# Fitting a nanobody to an HNH domain protein

A phenylalanine sits in a loop near the start of our target, an HNH domain-containing protein from Faecalibaculum rodentium. Together with a neighboring leucine and a lysine-rich helical stretch, it formed the site addressed by a 117-residue nanobody.

The target sequence: MKYGYCFLCGKWSLLERHHIFGGAYRKKSEKYGLVVDLCGIECHREGPNAAHRNKETMDKLHQYGQKKYMCEHNANIDEFRQEFGKNYL

The starting nanobody: QVQLVESGGGLVQAGDSLRLSCAASGRTSGIFSLGWFRQAPGKERERVASIFWIGDDTDYADSVKGRFTISRDNAKRTLYLQMNTLKPEDTAVYYCAAEGLLSNYYWGQGTQVTVSS

Predicted complex (target, then binder):
């Protein structure tokens, strides 16, 4: 764990790593760098807009992660869906 | 925090073109998309065009499709709106906006566009 600026809120804090695509896709998120650093309480776990407690935030993170993967790998939606099982756009 | 400053507005005649610019400064982590909104007197602010922060995917209001083009220059940290074939109905204050992943919005001060017949 390290100090830095939270990816979502910009606050200087102790950071936790959040894998954008979790569960079965956690290792792929790690492999492809689809990980963002979040302040642990407010944005990752417990705040009203935290990734783990807010569907809109999680949906936007999924869209962000999909676009990031597609741009970095020059991939289309079908190629993303094959790799991550679903289209989030 | 991201800060946005618009420029390029003015008075033009119907049929003319105009290009709006939006300079972005400050922290851009957590930004989901950039866009242009407009607000005519007595009306609600409406989305005109948007572009994802990553990639080139764009979206346009039906009233401007085919006439307006959103683009950006990442090296200059500048968002553009090219407005062609302007109509009096396009008269409004145009706002540059950034949408954060927390569903929050950052707004510029606005720039006036007036299209005379």
């Amino acid at each position: 764990m390290k100090y830095g600026y939270c990816f979502l809120c910009g606050k200087w804090s102790l950071l936790e790593r959040h894998h954008i695509f979790g569960g079965a896709y956690r290792k792929k998120s790690e492999k492809y760098g689809l990980v963002v650093d979040l302040c642990g309480i407010e944005c990752h776990r417990e705040g009203p807009n935290a990734a783990h407690r807010n569907k809109e935030t999680m949906d936007k993170l999924h869209q962000y992660g999909q676009k990031k993967y597609m741009c970095e790998h020059n991939a289309n939606i079908d190629e993303f869906r094959q790799e991550f099982g679903k289209n989030y756009l | 925090q991201v800060q946005l400053v618009e420029s390029g507005g003015g008075l033009v005649q119907a049929g003319d073109s105009l290009r709006l610019s939006c300079a972005a400064s400050g922290r851009t982590s957590g930004i989901f998309s950039l866009g242009w909104f407009r607000q005519a007197p007595g009306k609600e602010r409406e989305r005109v065009a948007s572009i994802f922060w990553i990639g080139d995917d764009t979206d346009y209001a039906d009233s401007v499709k085919g006439r307006f083009t959103i683009s950006r220059d990442n090296a200059k940290r500048t968002l553009y709106l090219q407005m062609n074939t302007l109509k009096p109905e396009d008269t409004a204050v145009y706002y540059c906006a950034a949408e954060g992943l927390l569903s929050n919005y950052y707004w510029g001060q606005g720039t006036q566009v007036t299209v005379s017949s």

All the structures and binding effects here were calculated, and only experiments could confirm them. Residues are numbered sequentially along each chain, without an antibody numbering scheme, and every mutation was in the nanobody.

At the start, CDR1 lay along the target's early loop, with Ser29 against Phe7 and Gly30 hydrogen-bonded to it, backbone to backbone. In CDR2, Phe52, Ile54 and Asp57 gathered around the target's Lys67. In CDR3, Leu101 and Leu102 met the target's Leu8, while Glu99 and Ser103 engaged its Lys60. This design was the first lead, and each trial was built on and compared with the current lead.

## Trial 1: Positions 32, 55 and 101

Phe32→Tyr + Gly55→His + Leu101→Asn made predicted binding far weaker. No reliable pose emerged. Leu101 had nestled among the target's Phe7, Leu8, Lys60 and Leu61, a largely greasy pocket where a polar amide would plausibly be unwelcome. The added hydroxyl at 32 and the new ring at 55 could also have contributed.

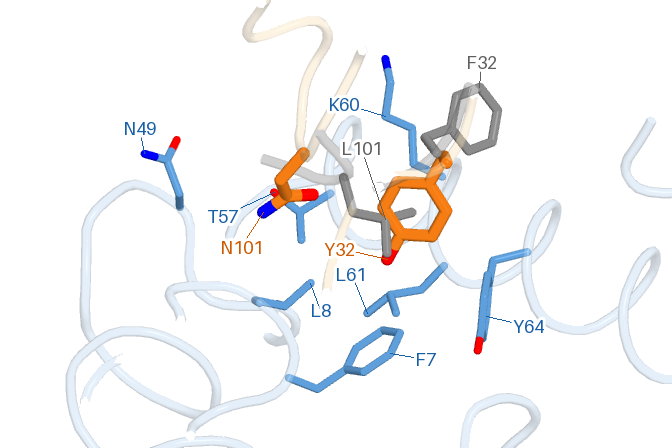
Leu101→Asn and Phe32→Tyr laid onto the earlier pose, with old side chains gray, new ones orange, and target residues including Phe7, Leu8 and Lys60 blue. Throughout, dashed lines are the polar contacts of just the one model drawn; the discussion ignores those that don't recur across predictions.

## Trial 2: Positions 32 and 57

Phe32→Leu + Asp57→Glu was disfavored by the calculation. Phe32 had rested against the target's Lys60 and Gln63, and Asp57 had formed a salt bridge with its Lys67. Both substitutions kept the general chemistry while altering the shape, but the resulting complex was too uncertain to show which mattered.

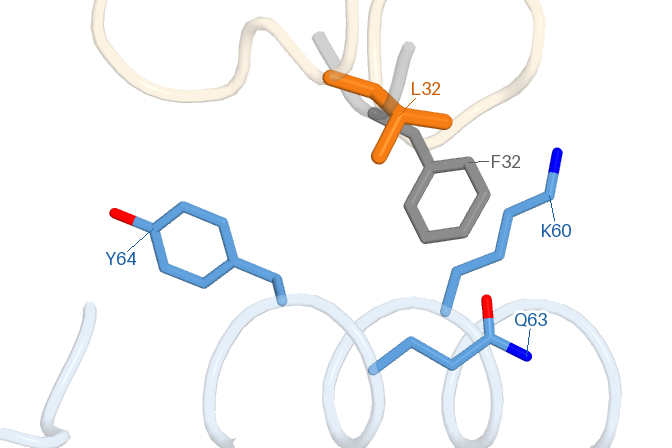
Phe32→Leu beside the target's Lys60, Gln63 and Tyr64.

## Trial 3: Positions 55 and 57

With Gly55→Leu + Asp57→Glu, predicted binding was weaker. Gly55 had only grazed the target's Cys71. Leucine may have crowded that spot, or the longer acid may have been poorly placed for the target's Lys67. Without a dependable pose, both remained guesses.

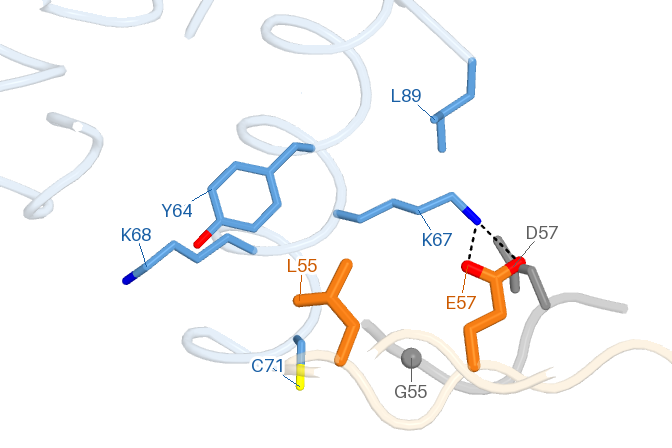
Gly55→Leu and Asp57→Glu near the target's Lys67 and Cys71.

## Trial 4: Position 29

Ser29→Asp left predicted binding essentially unchanged. Aspartate leaned against the target's Phe7 just as serine had, suggesting that this CDR1 position could accommodate a small charged group. The starting design remained the current lead.

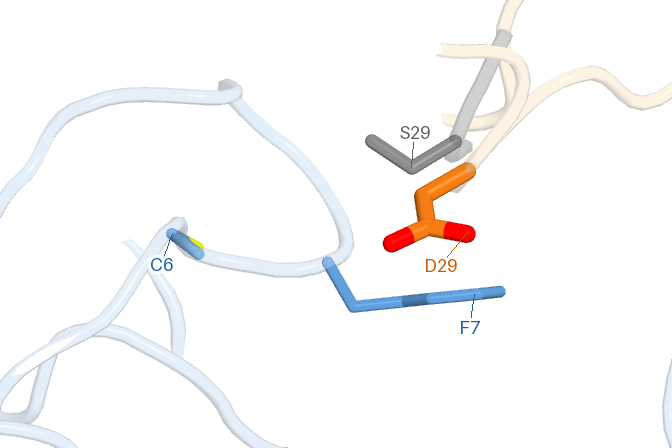
Ser29→Asp next to the target's Cys6 and Phe7.

## Trial 5: Position 32

The calculation disfavored Phe32→Arg. Arginine kept no lasting contact where the ring had met the target's Lys60 and Gln63. Nearby, Gly30 lost its bond to Phe7 and Glu99 its salt bridge to Lys60, while Leu101 exchanged packing against that lysine for a backbone hydrogen bond. A positive charge beside the target's lysine probably unsettled the whole neighborhood.

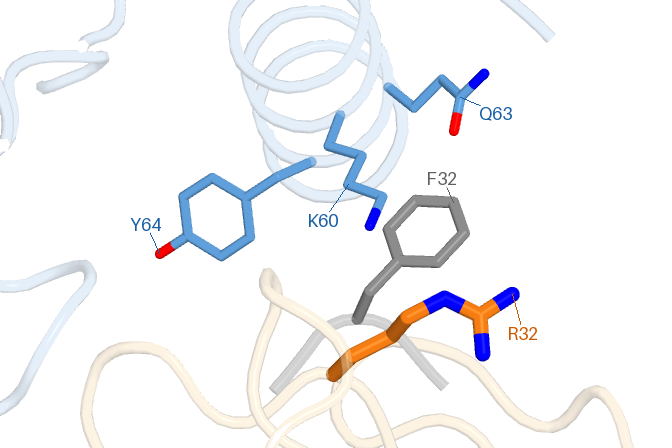
Phe32→Arg with the target's Lys60, Gln63 and Tyr64.

## Trial 6: Positions 57 and 103

Asp57→Ala + Ser103→Thr weakened predicted binding. Alanine could not preserve the salt bridge to the target's Lys67. Threonine kept a hydroxyl but added a methyl group where Ser103 had hydrogen-bonded to the target's Glu56 and Lys60. The model settled on no convincing arrangement, and either mutation could have been responsible.

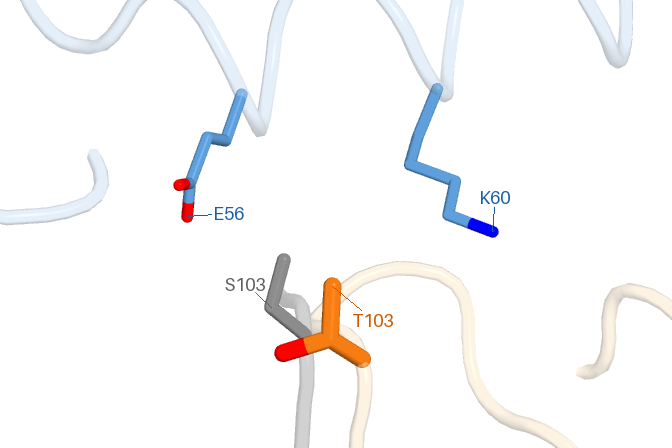
Ser103→Thr by the target's Glu56 and Lys60.

## Trial 7: Position 52

Phe52→Ile, on its own, gave weaker predicted binding. The CDR2 phenylalanine had lain against the target's Lys67 and Leu89, and without it the binder's placement became uncertain. Isoleucine is hydrophobic too, so the likely loss was the reach and flat face of an aromatic ring, which can cover a lysine's hydrocarbon stem.

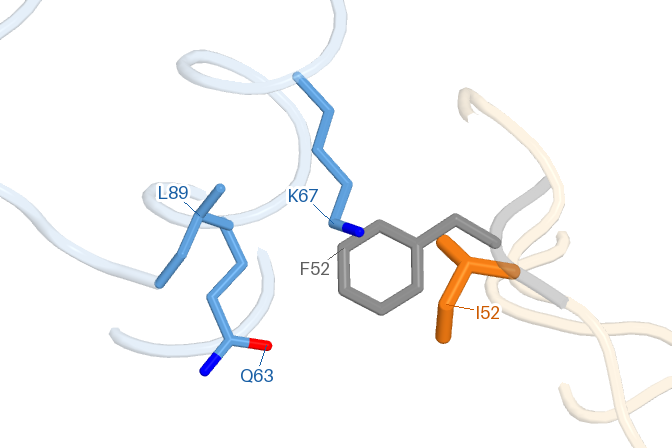
Phe52→Ile near the target's Gln63, Lys67 and Leu89.

## Trial 8: Position 102

Leu102→Val was disfavored. Leucine had touched the target's Leu8 and Cys9; valine kept Leu8 and picked up Asn49 but let go of Cys9. Being a carbon smaller, it may have filled this corner less completely.

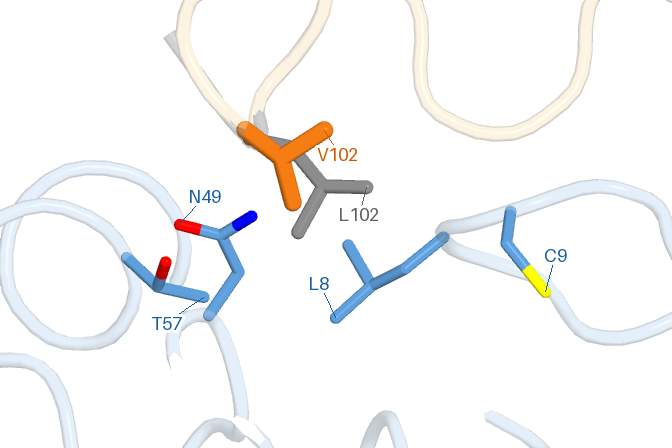
Leu102→Val among the target's Leu8, Cys9 and Asn49.

## Trial 9: Position 32

Predicted binding was weaker with Phe32→Leu alone, which isolated one mutation from trial 2. Leucine merely brushed the target's Lys60 and Gln63, and the binder's Leu101 lost contact with the target's Leu61. As with arginine, the effect spread beyond position 32, suggesting that the ring also helped seat CDR3.

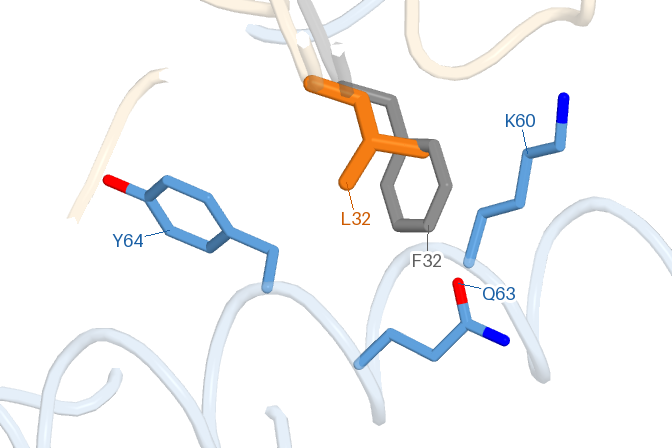
Phe32→Leu facing the target's Lys60, Gln63 and Tyr64.

## Trial 10: Positions 29, 32 and 101

Ser29→Ile + Phe32→Glu + Leu101→Ser was strongly disfavored. Its position on the target could not be established. Besides enlarging the residue next to the target's Phe7, it replaced the ring at 32 with an acid and the pocket-filling leucine with a small polar group. Losing both hydrophobic contacts was a plausible cause, though their shares could not be separated.

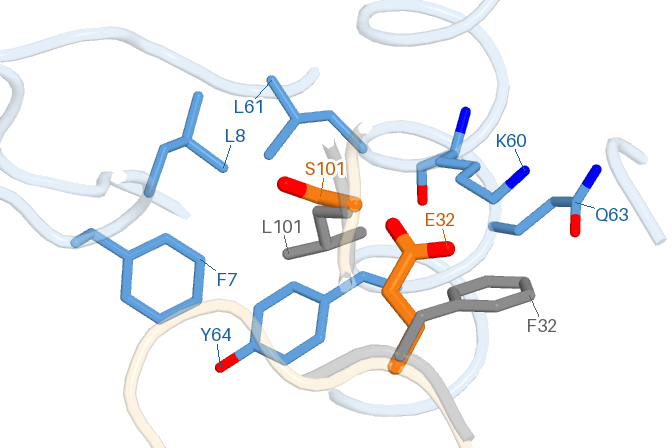
Leu101→Ser and Phe32→Glu laid onto the earlier pose, near the target's Phe7, Leu8, Lys60 and Gln63.

## Trial 11: Positions 52 and 102

Phe52→Trp + Leu102→Ile made predicted binding stronger. Tryptophan retained the target's Lys67 and Leu89 and extended to Gln63. Isoleucine held Leu8 and Cys9 while adding Asn49, combining what leucine and valine had each reached. Both seemed to cover more surface, so neither could take sole credit. The pair was carried forward as the current lead.

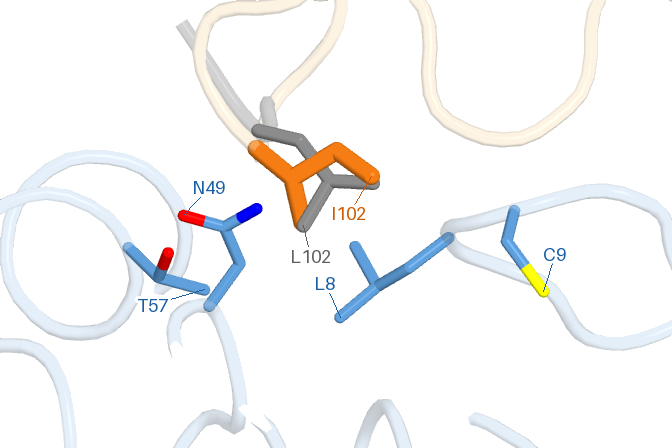
Leu102→Ile against the target's Leu8, Cys9 and Asn49.

## Trial 12: Positions 54 and 101

Ile54→Leu + Leu101→Tyr gave weaker predicted binding. Leu54 kept the target's Tyr64, Lys67 and Lys68 but lost Cys71. Tyr101 touched the same pocket residues as leucine, which by now included Tyr64. However, Ser29 and Gly30 lost their hold on the target's Phe7, and Ser103 its bond to Glu56. The bulkier ring may have wedged the partners apart, though it was not tested alone.

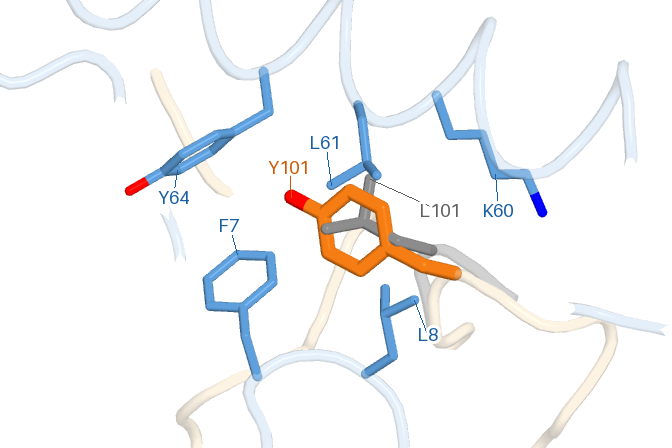
Leu101→Tyr amid the target's Phe7, Leu8, Lys60, Leu61 and Tyr64.

## Trial 13: Position 101

Leu101→Ile made predicted binding far stronger. Its target partners stayed the same: Phe7, Leu8, Lys60, Leu61 and Tyr64. The visible gains were in CDR1, where Ser29 formed a hydrogen bond to the target's Phe7 backbone and Arg27 came against Gly10. Isoleucine has leucine's volume but branches nearer the backbone, which perhaps let the adjacent loop settle more closely. This variant became the current lead.

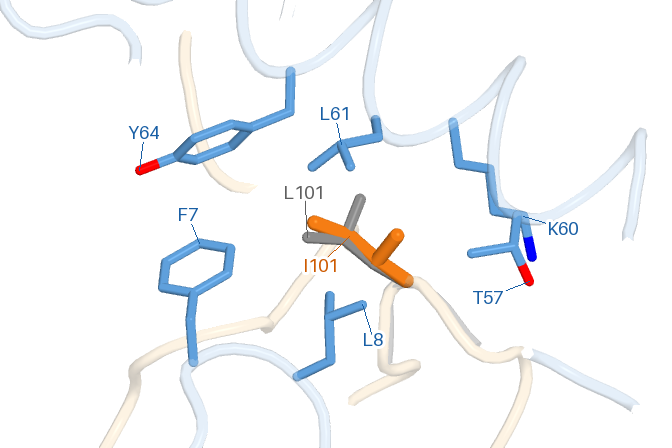
Leu101→Ile surrounded by the target's Phe7, Leu8, Lys60, Leu61 and Tyr64.

## Trial 14: Positions 29 and 102

The calculation disfavored Ser29→Pro + Ile102→Leu. Proline, unable to donate a hydrogen bond, only skimmed the target's Phe7 loop, and leucine gave up Asn49. The binder's Gln1 also lost its bond to the Cys9 backbone. Arg27 gained contacts with the target's Tyr5 and Gly10, and Glu99 moved away from the like-charged Glu56, but these apparently did not compensate.

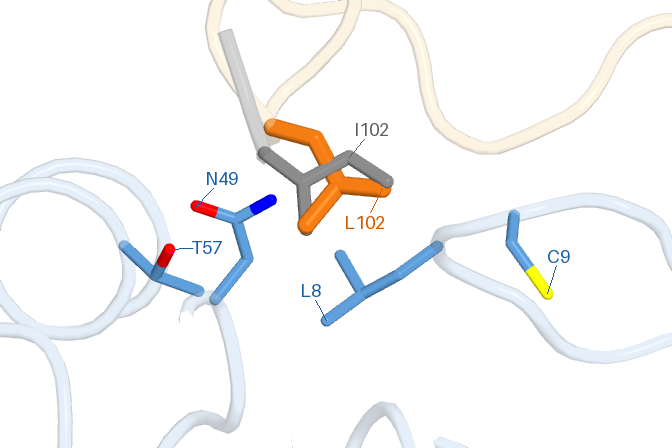
Ile102→Leu beside the target's Leu8, Cys9 and Asn49.

## Trial 15: Positions 29, 54 and 56

Ser29→Asp + Ile54→Val + Asp56→Gly was favored by the calculation. The contacts did not explain why. Asp29 stayed against the target's Phe7 without serine's hydrogen bond, Val54 kept Tyr64, Lys67 and Lys68 but lost Cys71, and the binder's position 56 had no persistent partner before or after. Glycine might have relaxed the CDR2 turn, but that was conjecture. All three mutations passed into the current lead.

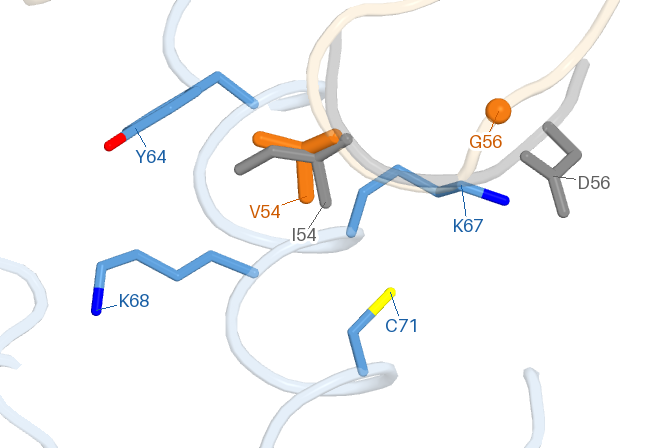
Ile54→Val and Asp56→Gly near the target's Tyr64, Lys67, Lys68 and Cys71.

## Trial 16: Positions 55 and 100

Predicted binding was much weaker with Gly55→Val + Gly100→His. No trustworthy complex was found. Gly55 had lightly touched the target's Lys67 and Cys71, and Gly100 its Lys60. Glycines with so few contacts can still matter, since they leave room and permit backbone angles that other residues resist. Either substitution might have taken that away.

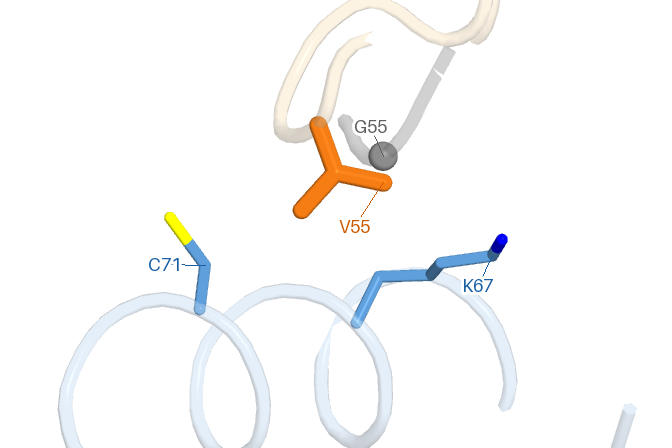
Gly55→Val by the target's Lys67 and Cys71.

## Trial 17: Positions 54 and 103

Val54→Thr + Ser103→Asn was heavily disfavored. Asn103 preserved the hydrogen bonds to the target's Glu56 and Lys60, whereas Thr54 lost Tyr64 and Lys68 and kept just a faint touch on Lys67. Threonine resembles valine with a hydroxyl in place of a methyl, so the contacts suggested that this patch preferred a nonpolar partner, although asparagine may have carried its own cost.

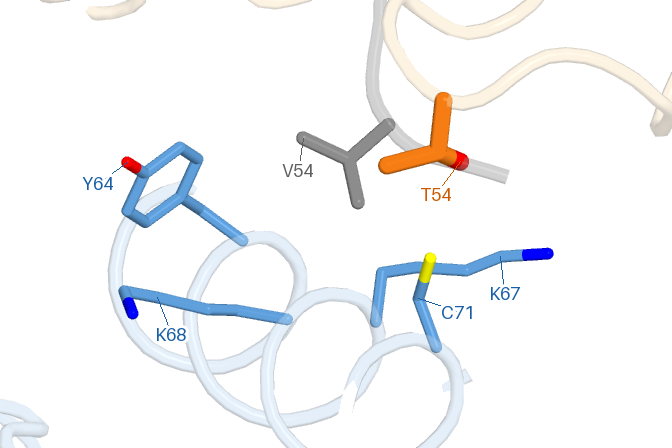
Val54→Thr opposite the target's Tyr64, Lys67 and Lys68.

## Trial 18: Positions 100 and 101

Gly100→Tyr + Ile101→Glu left predicted binding far weaker. The binder no longer had a well-defined placement. Glutamate brought a charge to the pocket lined by the target's Phe7, Leu8 and Leu61, where shedding water would be costly even with Lys60 nearby. Tyrosine added a large ring next door, and either could have disrupted CDR3.

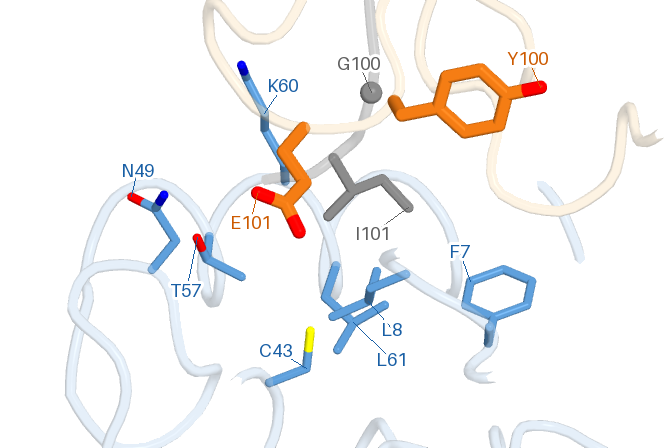
Ile101→Glu and Gly100→Tyr laid onto the earlier pose, near the target's Phe7, Leu8, Lys60 and Leu61.

## Trial 19: Positions 27, 29 and 102

Arg27→Asp + Asp29→Glu + Ile102→Leu was strongly disfavored by the calculation. Arg27 had lain against the target's Tyr5 and hydrogen-bonded to the Cys6 backbone; the short, oppositely charged aspartate did neither. Glu29 still met Phe7, and Leu102 kept Leu8, Cys9 and Asn49 while adding Cys43. Losing the arginine was therefore the likeliest explanation, though no variant isolated it.

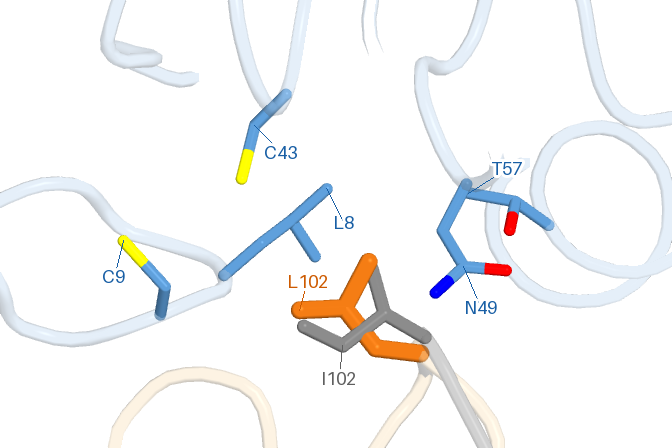
Ile102→Leu with the target's Leu8, Cys9, Cys43 and Asn49.

## What this target wants from a binder

The best design came from trial 15 and carried Ser29→Asp + Phe52→Trp + Ile54→Val + Asp56→Gly + Leu101→Ile + Leu102→Ile. Its predicted binding was far stronger than the starting design's, and its interface was modelled with confidence.

The final nanobody: QVQLVESGGGLVQAGDSLRLSCAASGRTDGIFSLGWFRQAPGKERERVASIWWVGGDTDYADSVKGRFTISRDNAKRTLYLQMNTLKPEDTAVYYCAAEGIISNYYWGQGTQVTVSS

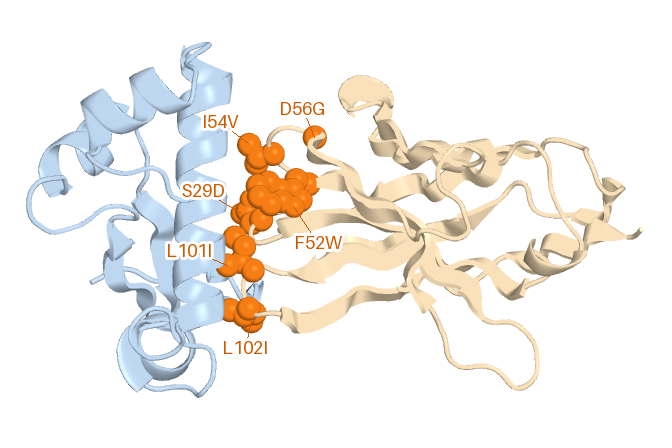
The whole final complex, with the target pale blue, the binder pale orange, and side chains that differ from the start as orange spheres.

The predictions favored a closely fitted hydrophobic center. Isoleucine at binder position 101, in the pocket formed by the target's Phe7, Leu8, Lys60, Leu61 and Tyr64, gave the clearest gain from a single mutation. Beside it, isoleucine at 102 covered Leu8, Cys9 and Asn49. Along the target's helical face, the preferred side chains were phenylalanine at 32, a large aromatic at 52 and a compact nonpolar residue at 54.

Polar contacts framed that center. Asp57 and Glu99 paired with the target's Lys67 and Lys60, and Ser103 bonded to its Glu56 and Lys60. Gln1, Arg27 and Gly30 held the target's backbone at Cys9, Cys6 and Phe7, respectively, while position 29 accepted serine or aspartate.

The calculations argued against replacing the rings at 32 and 52 with nonaromatic residues, and against shrinking 102 to valine. With less certainty, because the mutations came in combinations, they also disfavored polar or bulky residues at 101, a hydroxyl at 54, side chains in place of Gly55 or Gly100, proline at 29, and changes to Arg27, Asp57 or Ser103.